Student: How can a small protein grip a site that mixes a strand's hydrogen-bonding backbone with greasy patches and scattered charges? That is the problem posed by the bacterial UPF0102 protein KDI11_04510.

Target sequence: MSRPVKEAAYQRGVAAEQVAARYLQRQGYKILEQRYKTRVGEIDLIVRRGEMLVFVEVKAHKDPESALYAVTPRTRRRIEAAAGQYLADHEEVCGFSMRFDVIVVPPESLAESLKEKRNLLGADRERLLHHLDNAWLSGQ

Starting minibinder: MIRVSPHVRLDLGGDRSARFTVEFTDRNGRRRRFSLVVGDFPLDDPEAIRRYAELAERIARRLARE

Computed backbone of the complex, before any changes:
């Protein structure tokens, strides 16, 4: 496996998370963590808005239906476990409501972010990311 | 809030976002709410509204079976 392929995949992952983070900030969320890692799992973004704490999985994927399918029950359990660790470590959010979201970044939006930052909201509005608000309930 | 199909409501954000919300009963009998949020949405495009309402409903049907 070549180094350029690994580097390109890494750059796409970083770009997708950056796109998602900017979107969430525009929606009034405050970013609390990016790439939060624990022994039992990892969460791409942890954000808050008011007393709502949101754990976000970011998928670089062409459509939201397929992206949600790719977030398997095992992946959900790992995210939920990492969320539990976050709550244990952060007393300031005890008592917040919790939500699990998926943000889907289509390849077109990602390609624009990687090349340069011209008009991501330009001529093809269907390339805009999709935010799946409340994509699953804990324990499912 | 605008009902765009029997099961889908559309809410418009001040940031030009569109929120397509579906409420449904999952296979465990629990009431759930799912929203598909699309930024910079073309509100003057009825076909886009129909497509995203259908997409939100399709996703909700999948969630209901899980």
């Amino acid at each position: 496996m070549s180094r350029p392929v690994k580097e390109a995949a890494y750059q796409r992952g970083v770009a997708a998370e950056q796109v998602a983070a900017r979107y969430l900030q525009r929606q009034g969320y405050k970013i609390l963590e990016q790439r939060y890692k624990t022994r039992v799992g990892e969460i791409d973004l942890i954000v808050r808005r008011g007393e709502m704490l949101v754990f976000v999985e970011v998928k670089a994927h062409k459509d939201p239906e397929s992206a949600l399918y790719a977030v398997t029950p095992r992946t959900r359990r790992r995210i939920e476990a990492a969320a539990g660790q976050y709550l244990a470590d952060h007393e300031e959010v005890c008592g917040f409501s919790m939500r699990f979201d998926v943000i889907v970044v289509p390849p077109e939006s990602l390609a624009e972010s990687l090349k340069e930052k011209r008009n991501l909201l330009g001529a093809d509005r269907e390339r805009l990311l999709h935010h799946l608000d409340n994509a699953w309930l804990s324990g499912q | 809030m605008i009902r765009v199909s029997p099961h889908v409501r559309l809410d418009l954000g001040g940031d030009r976002s569109a929120r397509f919300t579906v409420e449904f009963t999952d296979r465990n009998g629990r009431r759930r709410r799912f929203s598909l949020v699309v930024g910079d949405f073309p509100l003057d495009d009825p076909e886009a509204i129909r497509r995203y309402a259908e997409l939100a409903e399709r996703i909700a049907r999948r969630l209901a079976r899980e």

Tutor: The binder pairs its third strand with a target strand and lays its helix against a helical patch nearby. All structures and outcomes here are computed, and no experiment supports them. Each mutant is compared with the parent, the best design so far.

Student: Binder S17, in the second strand, only grazes target Q27. What does S17L do?

Tutor: Predicted affinity rises, and the edit is kept. Leucine lightly brushes target Y23 and Q27. Binder D11 replaces D15 in hydrogen bonding to Q27, binder L12 meets target R26, and binder Y52 loses its hydrogen bond to target H130. The benefit may come from this rearrangement as much as from leucine's own contacts.

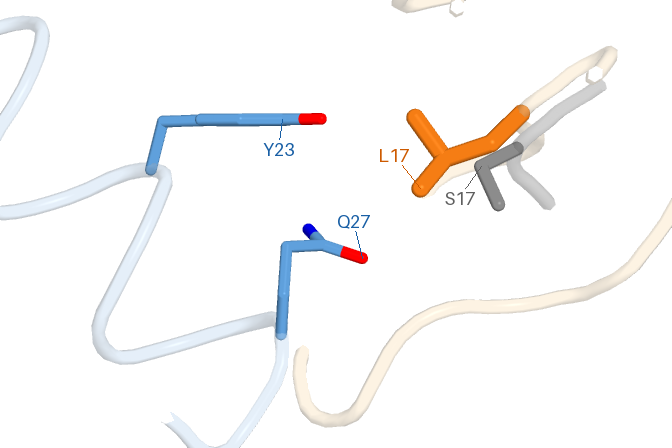
S17L near target Y23 and Q27, with the old side chain gray, the new one orange and target residues blue. Each close-up shows one of several predicted models, with close polar atoms joined by dashes; the text follows the consensus of the predictions, so the two can differ.

Student: In the binder's helix, R62 rests against target Y69 and hydrogen bonds to the backbone of target E65. What about R62H?

Tutor: This mutant is inferior by the score. The binder adopts a different pose, with histidine against target A81 and G84. The shorter side chain probably cannot maintain arginine's contacts.

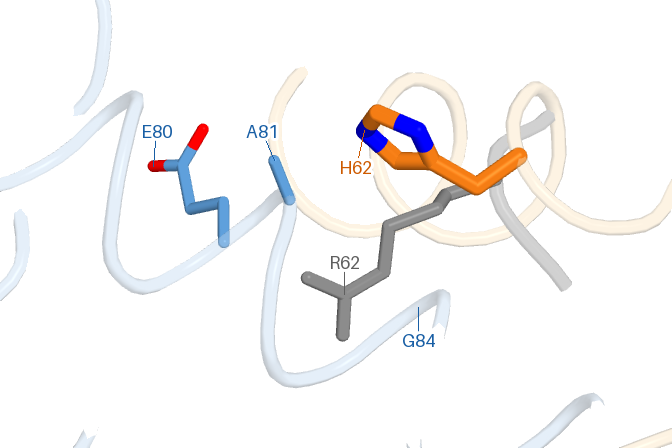
R62H with target E80, A81 and G84, the old binder overlaid on the new pose.

Student: E66, at the binder's tail, forms a salt bridge with target R76. How does E66Y fare?

Tutor: Predicted affinity falls sharply, and the binder cannot be placed reliably. Losing the charge pair is a plausible cause, though there are no trustworthy new contacts to inspect.

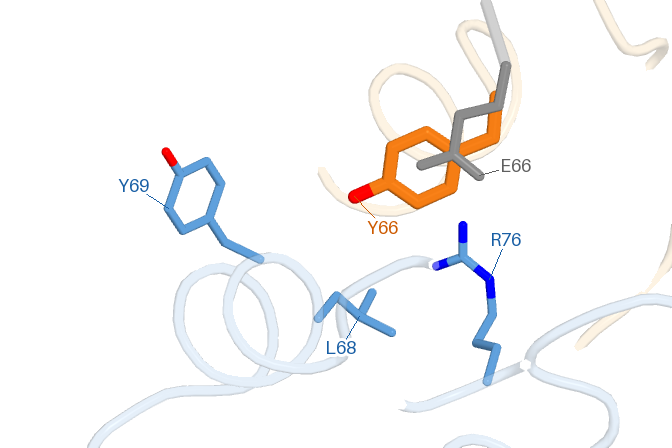
E66Y with target L68, Y69 and R76.

Student: V37, in the binder's third strand, pairs backbones with target H131 and packs against it. What happens with V37H?

Tutor: Predicted binding is about the same, so the parent stays. Histidine keeps those contacts and hydrogen bonds to target D133, while binder R19 loses its salt bridge to that aspartate. With other contacts shifting too, gains and losses may cancel.

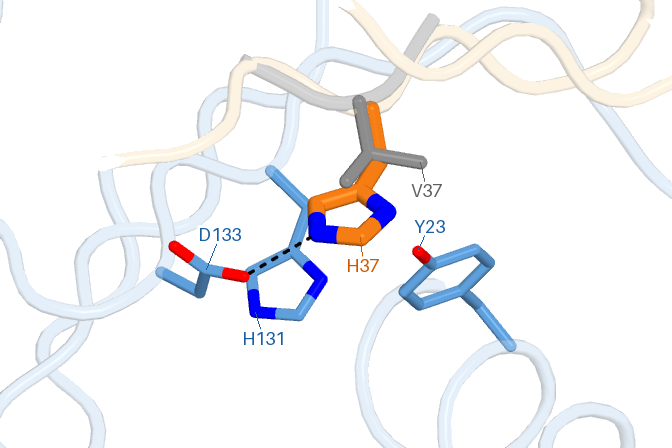
V37H beside target Y23, H131 and D133.

Student: L12, in a binder loop, lies against target R26. And L12F?

Tutor: It is predicted to boost binding and joins S17L in the parent. Phenylalanine makes no lasting contact with the target, so the contacts do not explain the gain.

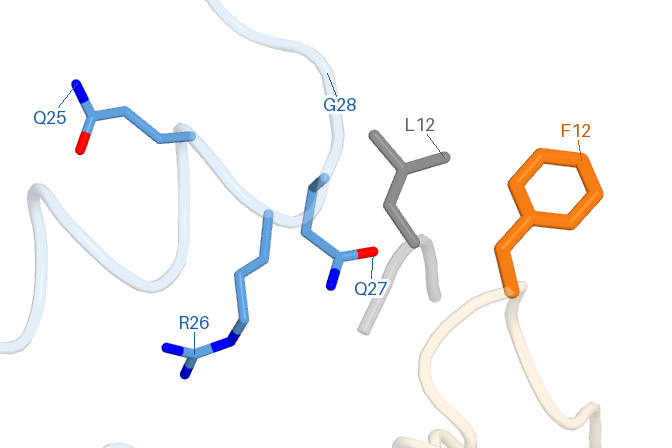
L12F with target Q25, R26, Q27 and G28.

Student: G39, in the binder's third strand, has backbone hydrogen bonding with target L129. What does G39T bring?

Tutor: A large rise in predicted affinity, making this the new parent. Threonine preserves the pairing, packs against target Y23, E126 and L129, and hydrogen bonds to the backbone of target R127 and L129. Its methyl and hydroxyl seem well matched to a spot offering both nonpolar surface and backbone partners. Its branched shape may also steady the strand.

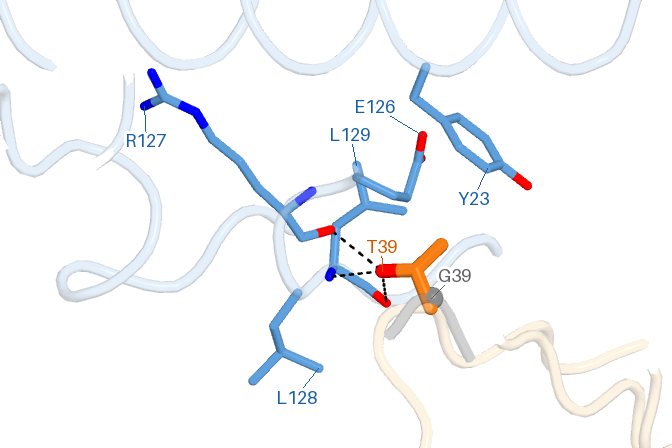
G39T among target Y23, E126, R127, L128 and L129.

Student: Binder T21, in the second strand, has no consistent target partner. Does T21V matter?

Tutor: The score hardly moves, and threonine stays. Valine finds no partner either, which probably explains the indifference, although binder D15 loses a hydrogen bond to the backbone of target E126.

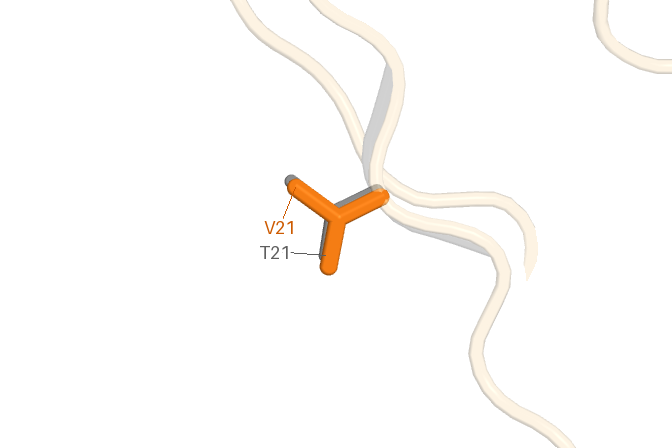
T21V, with no target residue close enough to draw.

Student: L43, in a binder loop, also lacks steady contact with the target. What about L43I?

Tutor: Predicted affinity holds level, and the edit is not kept. Isoleucine likewise stays off the target, so reshaping this side chain presumably changes little.

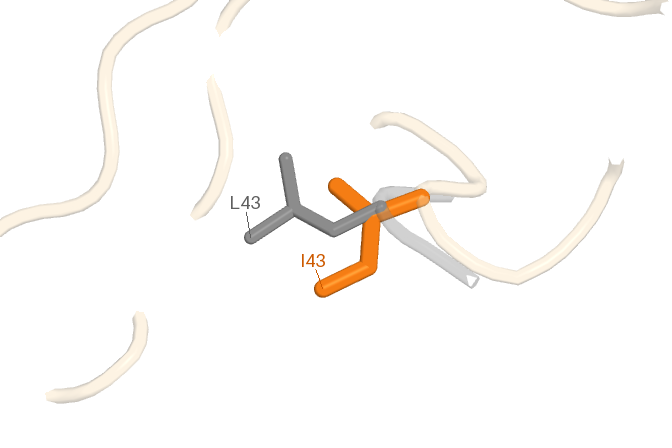
L43I, with no target residue within drawing range.

Student: I59, in the binder's helix, leans on target E65. How does I59L compare?

Tutor: It roughly ties with the parent, which is retained. Leucine touches target P64 as well as E65, but binder F34 and L36 lose their packing against target L132. This looks like an even trade.

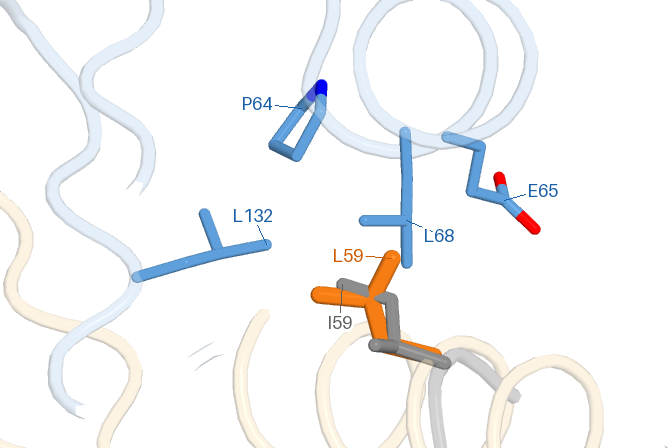
I59L with target P64, E65, L68 and L132.

Student: Binder R33, in the third strand, hydrogen bonds through its backbone to target N134. What follows from R33A?

Tutor: There is no real change in predicted binding, and arginine remains. Alanine makes the same backbone bond, suggesting that the long side chain is dispensable. Binder D15 loses its bond to target E126 here too.

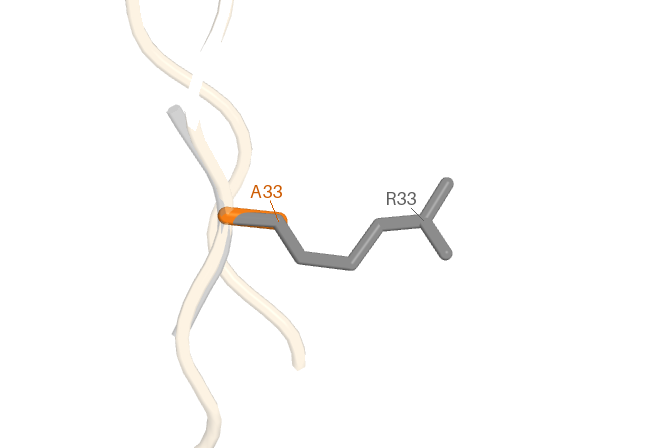
R33A, with no target residue near enough to show.

Student: Back at binder V37, paired with and packed against target H131, what does V37I do?

Tutor: The mutant is comparable by the score and is set aside. Isoleucine reproduces valine's contacts, and its extra carbon apparently finds nothing useful to touch.

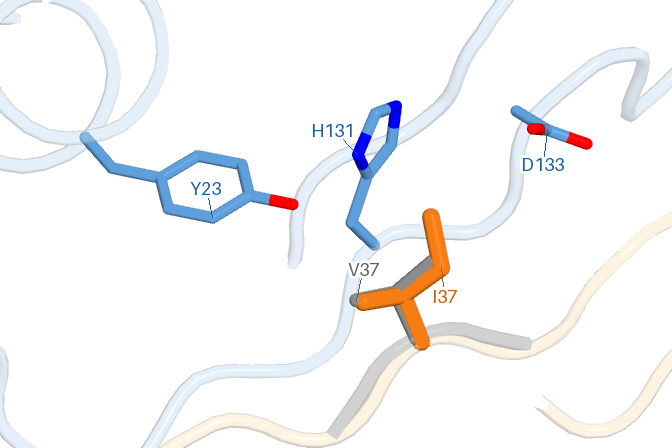
V37I beside target Y23, H131 and D133.

Student: D40, in the loop after the binder's third strand, sits against target L128. And D40G?

Tutor: That edit is predicted to diminish binding. Glycine gives up the L128 contact and only skims target E126 and R127. Lost packing, a floppier loop or both could be responsible.

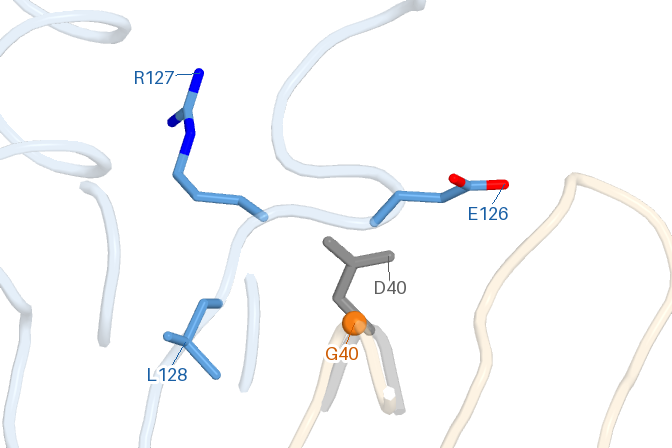
D40G near target E126, R127 and L128.

Student: In the current parent, binder R62 packs against target E65 and Y69, with a salt bridge to E65 and a hydrogen bond to its backbone. What about R62V?

Tutor: Predicted affinity falls. Valine still touches both residues but makes neither polar link. Since histidine also loses the hold on E65, arginine's reach and polar tip seem to matter beyond simple packing.

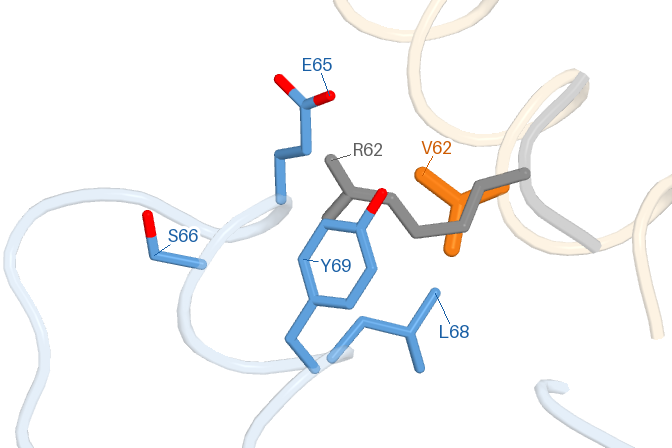
R62V with target E65, S66, L68 and Y69.

Student: Binder R33 meets target N134 through its backbone. How does R33F turn out?

Tutor: Predicted binding is essentially unchanged, so the parent stands. The backbone bond persists, and binder S35 gains packing against target D133. Arginine, alanine and phenylalanine all serve, as expected if the backbone does the work.

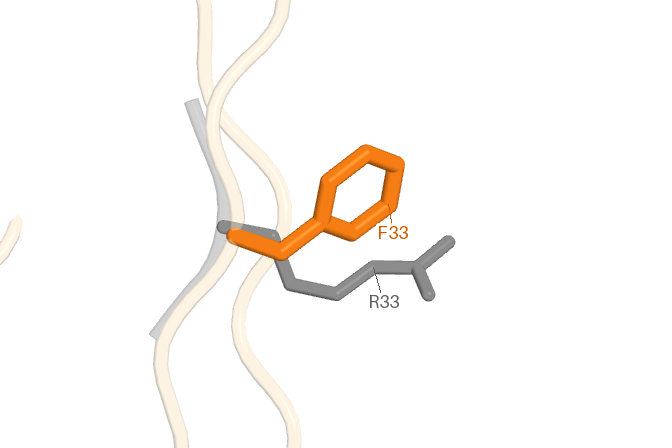
R33F, with no target residue close enough to appear.

Student: R58, in the binder's helix, lies against target E65 and forms a salt bridge with it. What happens with R58L?

Tutor: It is far inferior by the score, and no dependable binding pose emerges. Leucine cannot pair with a carboxylate, so the salt bridge may be an important anchor for the helix.

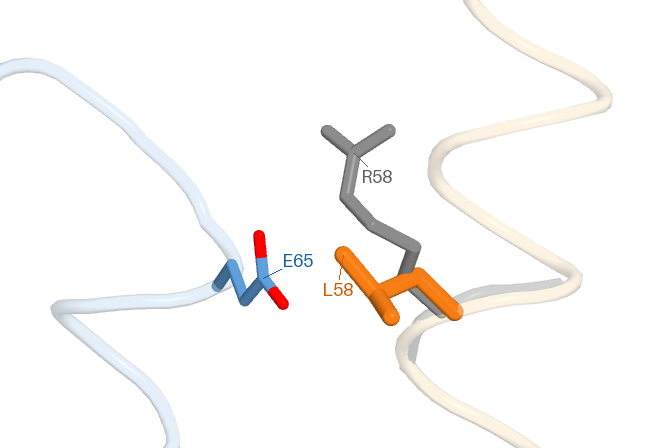
R58L near target E65, the mutant overlaid on the parent's pose.

Student: L55, in the same helix, rests on target P64. What does L55A do?

Tutor: It is predicted to diminish binding. Alanine loses P64 and merely brushes target E65, while binder L36 shifts from target H130 to P64, among other changes. Leucine's bulk probably helps cover the nonpolar proline ring.

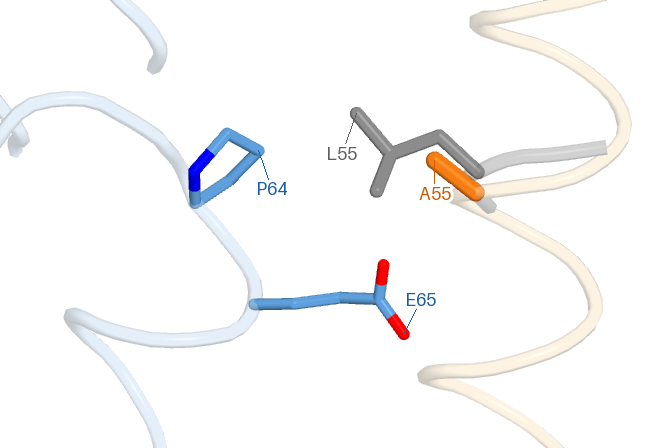
L55A with target P64 and E65.

Student: And V37R, where the binder's valine pairs with and presses against target H131?

Tutor: Predicted affinity falls. Arginine keeps those contacts and forms a salt bridge with target D133, while binder R19 loses its own. V37H also costs R19 that bridge without a penalty, so the loss alone is no explanation. Arginine's length and flexibility may suit this strand position less well.

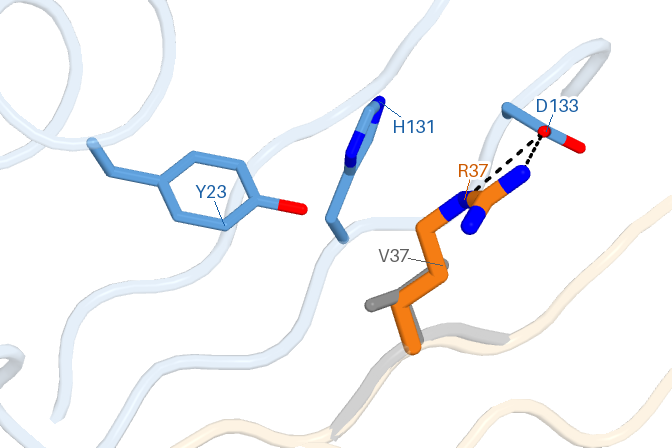
V37R beside target Y23, H131 and D133.

Student: Which design comes out best overall?

Tutor: The one carrying S17L, L12F and G39T, which is far superior to the start by the score and has a confidently predicted interface.

Its sequence: MIRVSPHVRLDFGGDRLARFTVEFTDRNGRRRRFSLVVTDFPLDDPEAIRRYAELAERIARRLARE

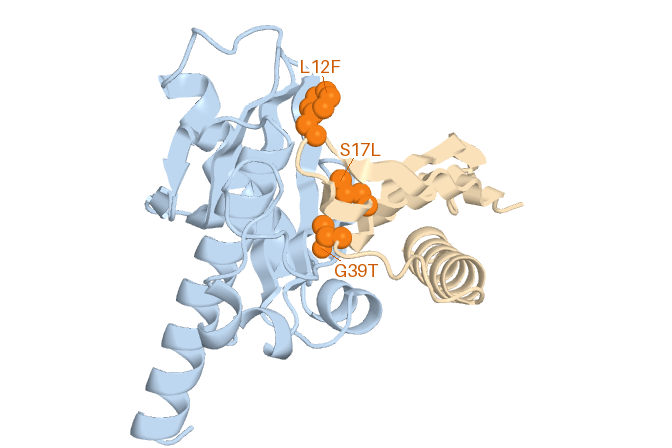
The final complex, with the target pale blue, the binder pale orange and side chains that differ from the start as orange spheres.

Student: So what does this target want from a binder?

Tutor: The predictions favor a strand whose backbone, at binder positions 35, 37 and 39, pairs with target D133, H131 and L129. Threonine at 39 gives the largest predicted gain, adding both packing and hydrogen bonds. Binder F34, L36 and V38 provide nonpolar cover for target H130 and L132, though no edit tests them. Position 37 accepts valine, isoleucine or histidine, and position 33 tolerates very different side chains. Leucine at 17 and phenylalanine at 12 are favored for less clear reasons.

Along the binder's helix and tail, the predictions favor leucine at 55 against target P64, isoleucine or leucine at 59, arginines at 58 and 62 facing target E65, and glutamate at 66 facing target R76. They argue against giving up those charge pairs, especially at 58 and 66, trimming the side chains at 40 or 55, or putting arginine at 37.